Researcher: The target is a DinB family protein from Leptospira.

Target sequence: MGTVEEKVTILVEETRLITNSISELIQQFSQKEFSMPLSILNYGSISQHIRHILEFYQEFNFGIKHGEIDFDQRKRSKQLEENPEFALELIRLIQKELFEGFVDIPIAIRVSTHDKNVRPILASTSLRELAYCNEHAVHHLAIIKIALLTSFPNIIVGDGFGIAYSTQQVNR

Starting minibinder sequence: MTRREKEARNYLDSHMPEEQADAVFKVLMEAKAEGASLDEVERRVAEVATGDVGRIVQYAALAYVFLR

Predicted structure:
């Protein structure tokens, strides 16, 4: 893996694979199933985990435009949890913004600590934070996969759904 | 209003004060009638937004792509 452009291509492609898999999953649900509380999720829904993934990418896109990413400023959207069409449109918007000219740039990230009054700013890059969003998404997809296997066994997801790229490399 | 228009308006209401949602929604409806691009909508919303303009533009963008 040599140039910055090659690294950008690989990580943006991972985002494409992740967000496409979420879109394909959403299309298999009715609205009722999408937002159904599940006991295995402590009476949360699969749509809550999808919303969480999508709002991270949404916050990422906002932050790279404005020079600072703060994932804890994301505001929960009920429409994303309750309306699969709304979630699908957000995926399209995320993809449009990421696939149209993404470049690796310096970026500040504001982080939360155990002390809620202490939220330091760290130096990072947009590519490093995209890698973080992809990892965060994969962890939530792993949770979703468990819920699918127990509550919606007829819904089909790909073999790599919810499995970190490094884990997929070892298991091959 | 259509179902999509009501949902887009509800999304704005959940993310901004009513007065701001009124101004933004008017821009979105005019833009829809004109077939305006997302870039043009974002520019027009920025002109009527107050407070956290960047956030209002972000919310308006999603509302518009759902609405159109």

Modeller: Every structure and outcome here is computed, with nothing measured in a lab.

Researcher: What comes of histidine in place of Gln58 and proline in place of Leu62, in the binder's fourth helix?

Modeller: A large predicted gain, and this design becomes the current lead. His58 keeps the hydrogen bond to the backbone of target Gln58, and adds packing against target Asn61 and a hydrogen bond to Lys65. Pro62 covers the same hydrophobic target patch as leucine (Phe86, Leu90 and Leu93) but no longer meets Glu89. Either edit could be responsible.

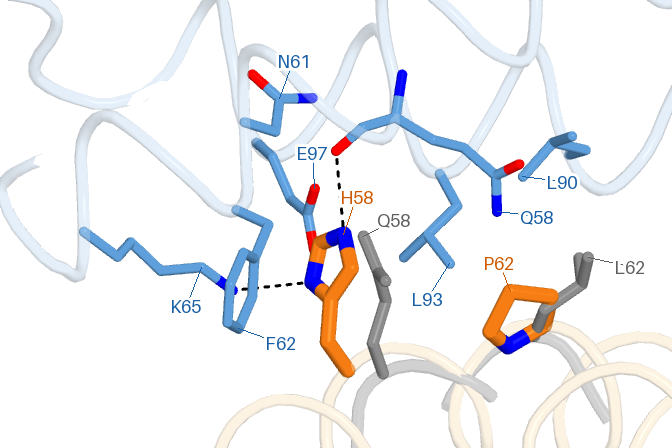
Histidine in place of Gln58 and proline in place of Leu62, with old side chains gray, new ones orange and target residues, including Lys65 and Leu93, blue. Dashes in these pictures mark polar contacts in a single prediction; the description keeps to bonds found in a majority of the models.

Researcher: And glycine in place of Ala63 with alanine in place of Val65, in the same helix?

Modeller: The design ranks far worse, with no reliable placement on the target. In the current lead, Val65 rests against target Glu89 and Ala63 only grazes target Phe86. Smaller side chains may lose packing, and glycine may loosen the helix.

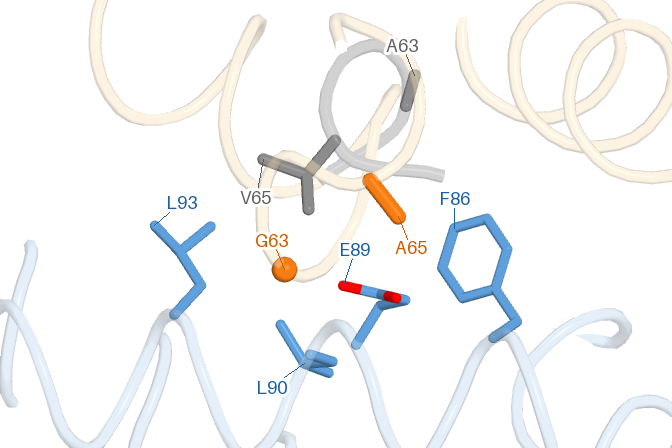
Glycine in place of Ala63 and alanine in place of Val65, overlaid on the earlier pose near target Phe86 and Glu89.

Researcher: Phenylalanine in place of Leu38, in the third helix, with valine in place of Phe66, in the fourth?

Modeller: A large predicted loss, again with an uncertain pose. Leu38 hardly reaches target Leu93, whereas Phe66 lies against target Asn83, Glu85 and Phe86. Losing that ring could matter, as could crowding at position 38.

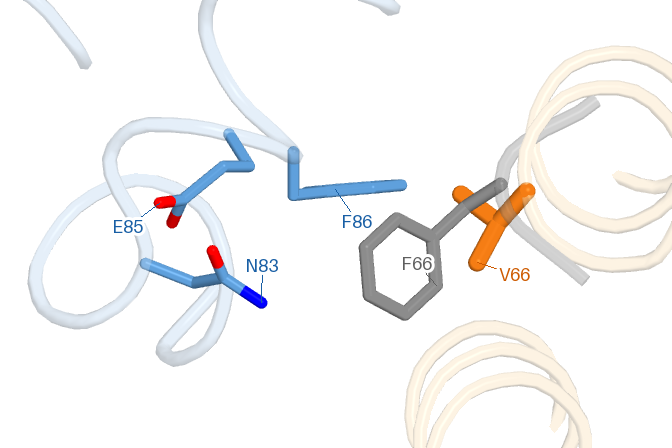
Valine in place of Phe66, near target Asn83, Glu85 and Phe86.

Researcher: What if valine in place of Phe66 comes with methionine in place of Glu7, in the first helix?

Modeller: That is predicted to weaken binding. Met7 trades a hydrogen bond to target Asn83 for packing against Asn83 and Glu85, while Val66 reaches only target Phe86. A new salt bridge from binder Arg3 to target Glu85 apparently does not compensate.

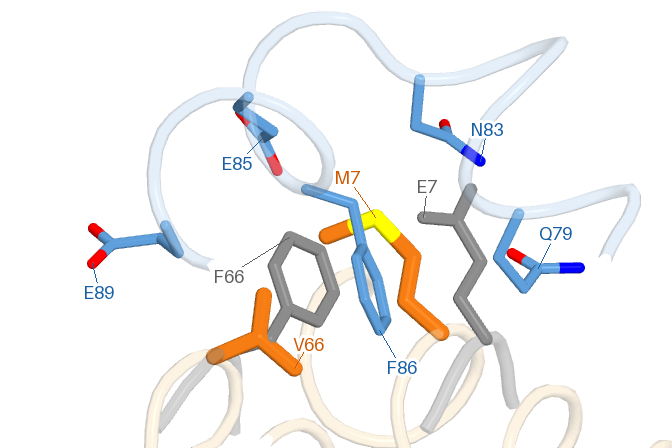
Methionine in place of Glu7 and valine in place of Phe66, near target Asn83, Glu85 and Phe86.

Researcher: Serine in place of Gly54 and phenylalanine in place of Tyr59, in the fourth helix?

Modeller: This ranks better, and both edits join the current lead. Ser54 settles against target Phe62 and His66, which glycine only brushes. Phe59 gives up tyrosine's hydrogen bond to target Glu59 but stays against target Gln58, and binder Arg55 gains a hydrogen bond to target Gln73.

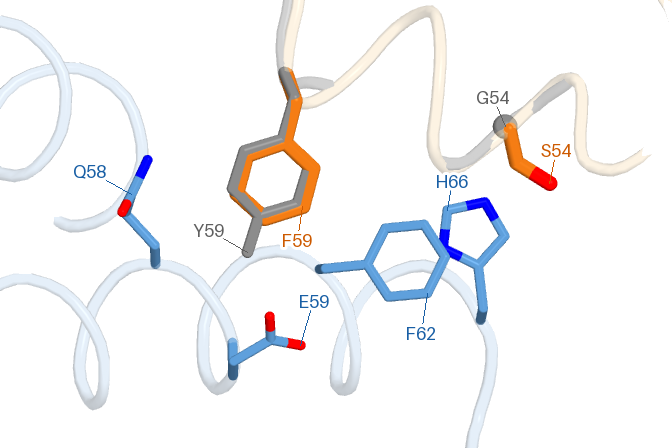
Serine in place of Gly54 and phenylalanine in place of Tyr59, near target Gln58, Glu59, Phe62 and His66.

Researcher: What about glycine back in place of Ser54?

Modeller: The ranking is essentially unchanged, so the current lead keeps serine. Packing against target Phe62 and His66 fades, while binder His58 picks up a hydrogen bond to target Lys65. This points to Phe59 as the main source of the preceding gain.

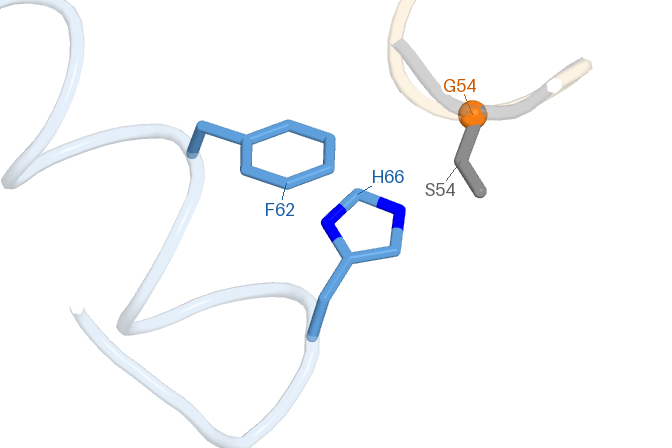
Glycine in place of Ser54, near target Phe62 and His66.

Researcher: Arginine in place of Phe59?

Modeller: That is expected to reduce affinity sharply. Arginine loses the ring's packing against target Gln58 and forms no salt bridge with nearby target Glu59. Binder Arg55 also loses its hydrogen bond to target Gln73. A flexible, charged side chain seems a poor substitute here.

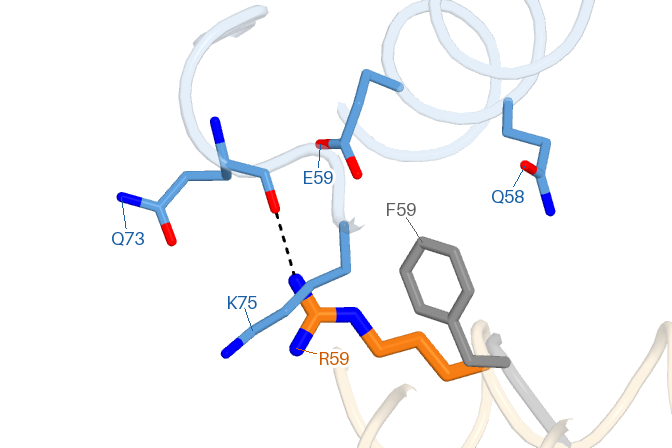
Arginine in place of Phe59, near target Gln58, Glu59 and Gln73.

Researcher: Glutamine in place of Arg55 with arginine in place of His58?

Modeller: This design ranks far worse. The salt bridge to target Glu59 passes from binder position 55 to 58, but histidine's hydrogen bond to the target's Gln58 backbone and its contact with Asn61 disappear. Keeping the charge pair appears insufficient.

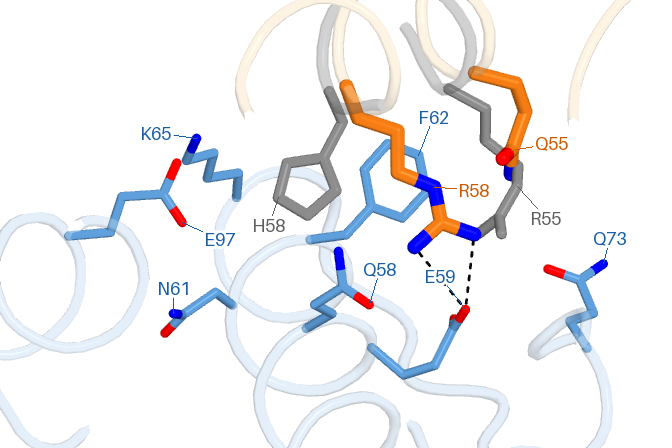
Glutamine in place of Arg55 and arginine in place of His58, near target Gln58, Glu59 and Asn61.

Researcher: Aspartate in place of His58 and tryptophan in place of Phe59?

Modeller: Binding is predicted to weaken greatly. Asp58 forms a salt bridge with target Lys65 but drops the backbone hydrogen bond. The bulkier Trp59 lies against target Lys75 instead of Gln58, and binder Arg55 loses hold of target Gln73. The edits' effects cannot be separated.

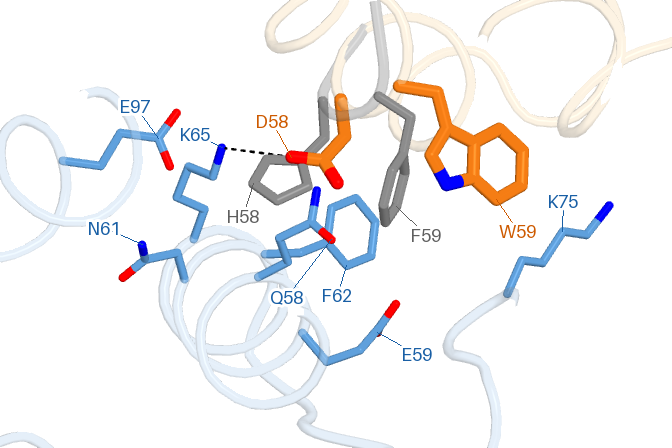
Aspartate in place of His58 and tryptophan in place of Phe59, near target Gln58, Lys65 and Lys75.

Researcher: Leucine in place of Phe66, on its own?

Modeller: A large predicted loss. Leucine still meets target Phe86 but exchanges Glu85 for Gln79, and binder Arg4 loses its salt bridge to target Glu85. The flat ring may offer a fit that hydrophobicity alone cannot.

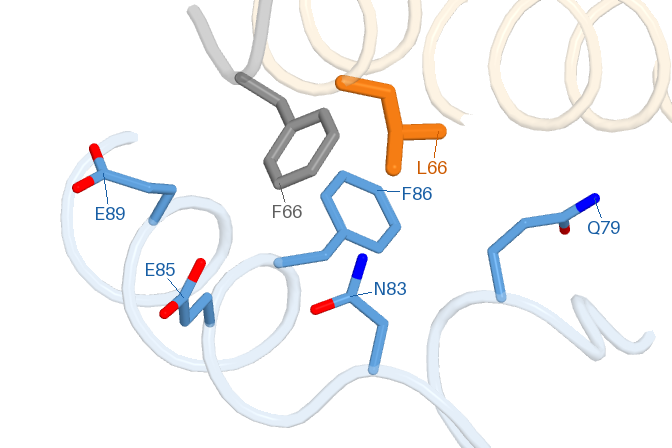
Leucine in place of Phe66, near target Gln79, Glu85 and Phe86.

Researcher: Methionine in place of His58 with histidine in place of Ala61, a turn further along?

Modeller: It ranks far worse, and no dependable pose emerges. Methionine cannot reproduce histidine's side-chain hydrogen bond, and a ring may fit poorly where Ala61 skims target Leu93. Both explanations are tentative.

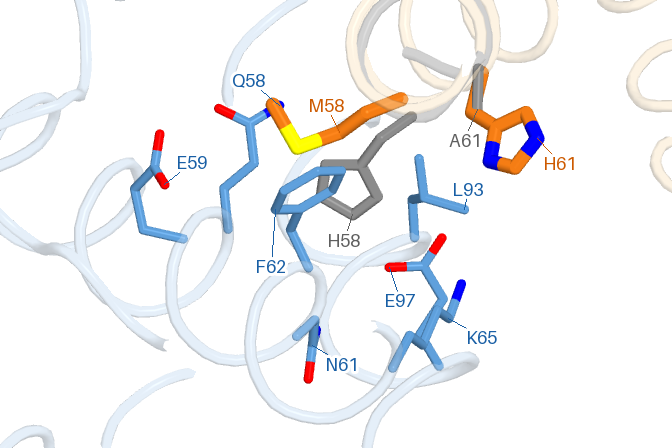
Methionine in place of His58 and histidine in place of Ala61, near target Gln58, Phe62 and Leu93.

Researcher: Glutamate in place of Ser14, in the first helix?

Modeller: This is predicted to strengthen binding and becomes the current lead. Serine scarcely reaches the target, whereas glutamate hydrogen-bonds to target Ser77 and the backbone of Lys78 and Gln79. Its carboxylate probably suits the hydroxyl and backbone NH groups where this loop enters a helix.

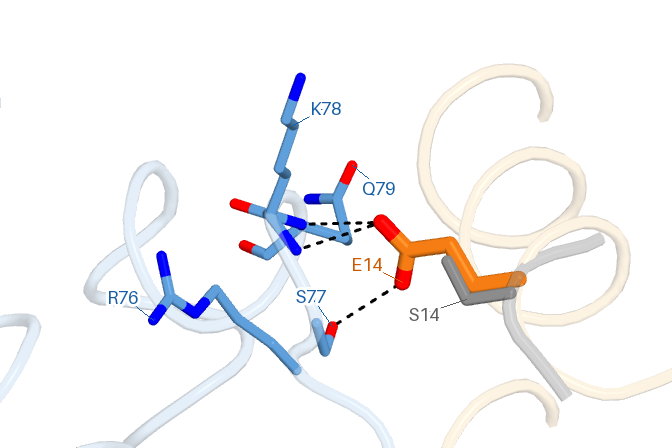
Glutamate in place of Ser14, near target Ser77, Lys78 and Gln79.

Researcher: Aspartate in place of both Glu14 and Ser54?

Modeller: The prediction is about level, so neither edit is carried forward. Asp14 makes the same hydrogen bonds as glutamate, and Asp54 stays against target Phe62 and His66. Either carboxylate length seems acceptable at position 14.

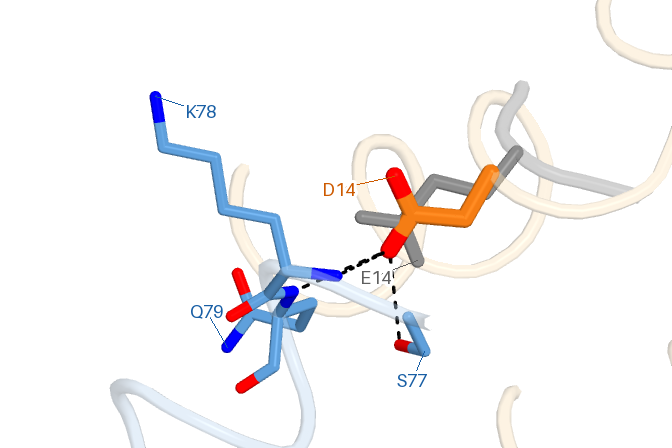
Aspartate in place of Glu14, near target Ser77, Lys78 and Gln79.

Researcher: Aspartate in place of His58 with methionine in place of Ala63?

Modeller: Affinity is expected to fall steeply. Asp58 bonds with target Lys65 and His66, and Met63 meets target Phe86, but the pose shifts. Histidine's backbone hydrogen bond and binder Arg4's salt bridge vanish, and binder Tyr11 leaves target Ser77 and Gln79. The new contacts apparently cannot offset those losses.

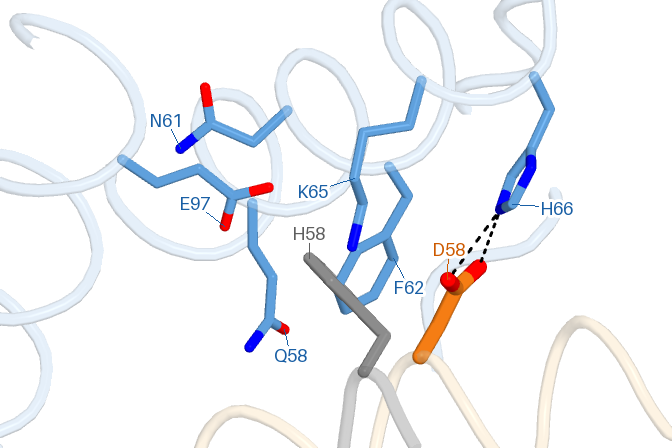
Aspartate in place of His58, near target Phe62, Lys65 and His66.

Researcher: Histidine in place of Glu7 and valine in place of Phe59?

Modeller: That ranks worse. His7 hydrogen-bonds to target Gln79 rather than Asn83, and Val59 makes no consistent target contact. Phe59 itself touches the target only lightly in the current lead, so it may act by supporting binder Arg55, His58 and Pro62, which all lose some packing here.

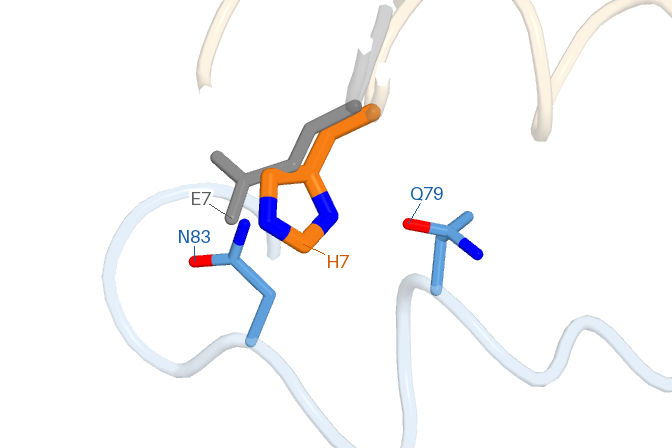
Histidine in place of Glu7, near target Gln79 and Asn83.

Researcher: Leucine in place of Tyr11, in the first helix, with tyrosine in place of Phe66?

Modeller: The predicted loss is large, and the binder's placement is unresolved. Tyr11 normally hydrogen-bonds to target Gln58 and nestles against Ser77, Gln79 and Phe86. Leucine lacks its ring and hydroxyl, though the added hydroxyl at position 66 may also contribute.

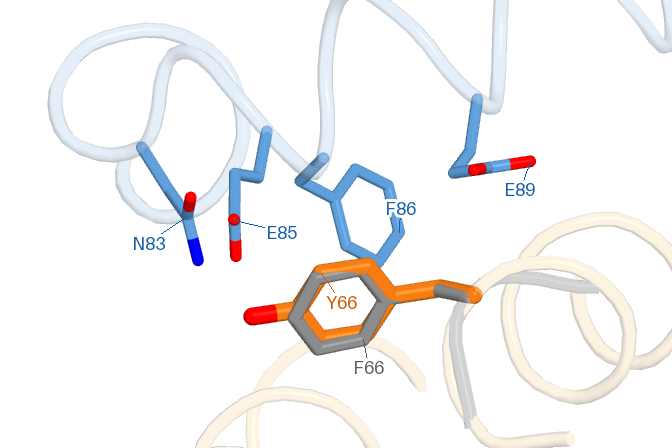
Tyrosine in place of Phe66, overlaid on the earlier pose near target Glu85, Phe86 and Glu89.

Researcher: Glycine in place of Phe59 and lysine in place of Val65?

Modeller: This is expected to reduce affinity greatly. Gly59 has no lasting target contact, and Lys65 gives up valine's packing against target Leu93 without forming a salt bridge to Glu89. Binder Arg55 and His58 lose contacts too, perhaps because the helix is less well supported.

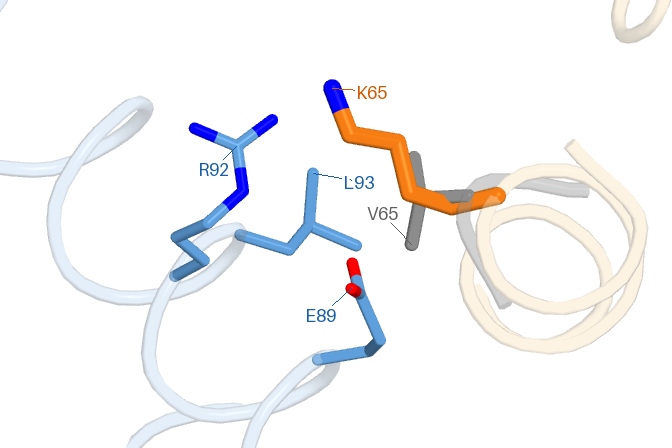
Lysine in place of Val65, near target Glu89, Arg92 and Leu93.

Researcher: Tyrosine in place of both Glu14 and Phe66?

Modeller: A predicted loss. Tyr14 leans on target Ser77 and Lys78 without the carboxylate's hydrogen bonds. Tyr66 gains a hydrogen bond to target Asn83 but leaves Glu89. The missing bonds at position 14 are a plausible cause, though neither edit is isolated.

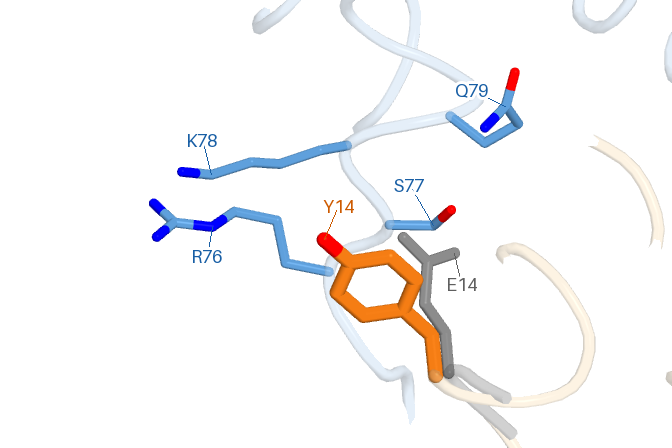
Tyrosine in place of Glu14, near target Ser77, Lys78 and Gln79.

Researcher: Alanine in place of Glu14 with phenylalanine in place of Arg55?

Modeller: The design ranks far worse. Ala14 loses the hydrogen bonds to target Ser77, Lys78 and Gln79. Phe55 keeps contact with target Phe62 but forfeits the Glu59 salt bridge and Gln73 hydrogen bond. Removing polar anchors from both helices likely explains the drop.

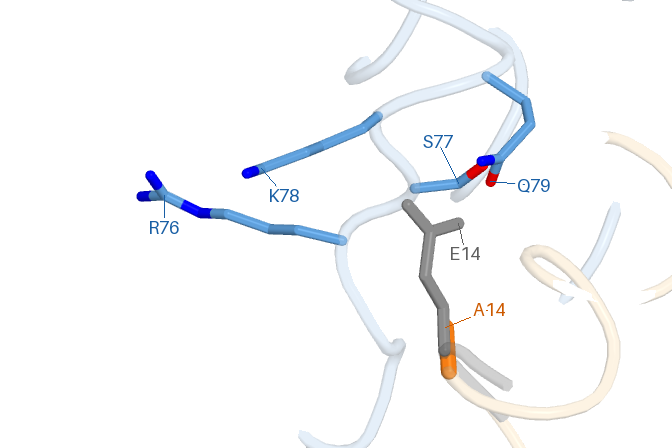
Alanine in place of Glu14, near target Arg76, Ser77, Lys78 and Gln79.

Researcher: Which design ranks best overall?

Modeller: The one carrying Glu14, Ser54, His58, Phe59 and Pro62. It ranks far better than the start, and its interface is predicted with confidence.

Its sequence: MTRREKEARNYLDEHMPEEQADAVFKVLMEAKAEGASLDEVERRVAEVATGDVSRIVHFAAPAYVFLR

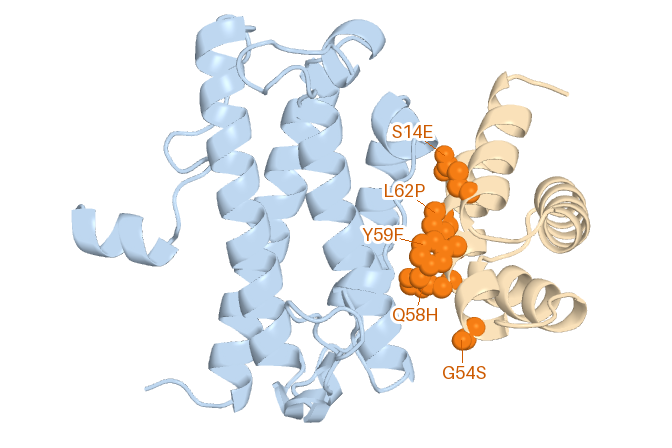
The whole final complex, with the target pale blue, the binder pale orange and side chains that differ from the start as orange spheres.

Researcher: What does this target want from a binder?

Modeller: The predictions favor hydrophobic packing flanked by polar anchors. On the binder's fourth helix, Pro62, Val65 and Phe66 cover the target patch around Phe86, Leu90 and Leu93. Arg55 pairs with target Glu59 and Gln73, and His58 hydrogen-bonds to the target's Gln58 backbone. Phenylalanine is favored at position 59, while position 54 tolerates glycine, serine or aspartate.

On the first helix, they favor a carboxylate at position 14, facing target Ser77 through Gln79. The best design also keeps Tyr11 hydrogen-bonded to target Gln58, Glu7 to target Asn83, and Arg4 paired with target Glu85.

Single edits argue against arginine at binder position 59 and leucine at 66. Paired edits suggest, less directly, avoiding replacement of Tyr11, Arg55 or His58, and avoiding glycine at 59 or 63. A new salt bridge is not expected to help when it costs established packing and hydrogen bonds.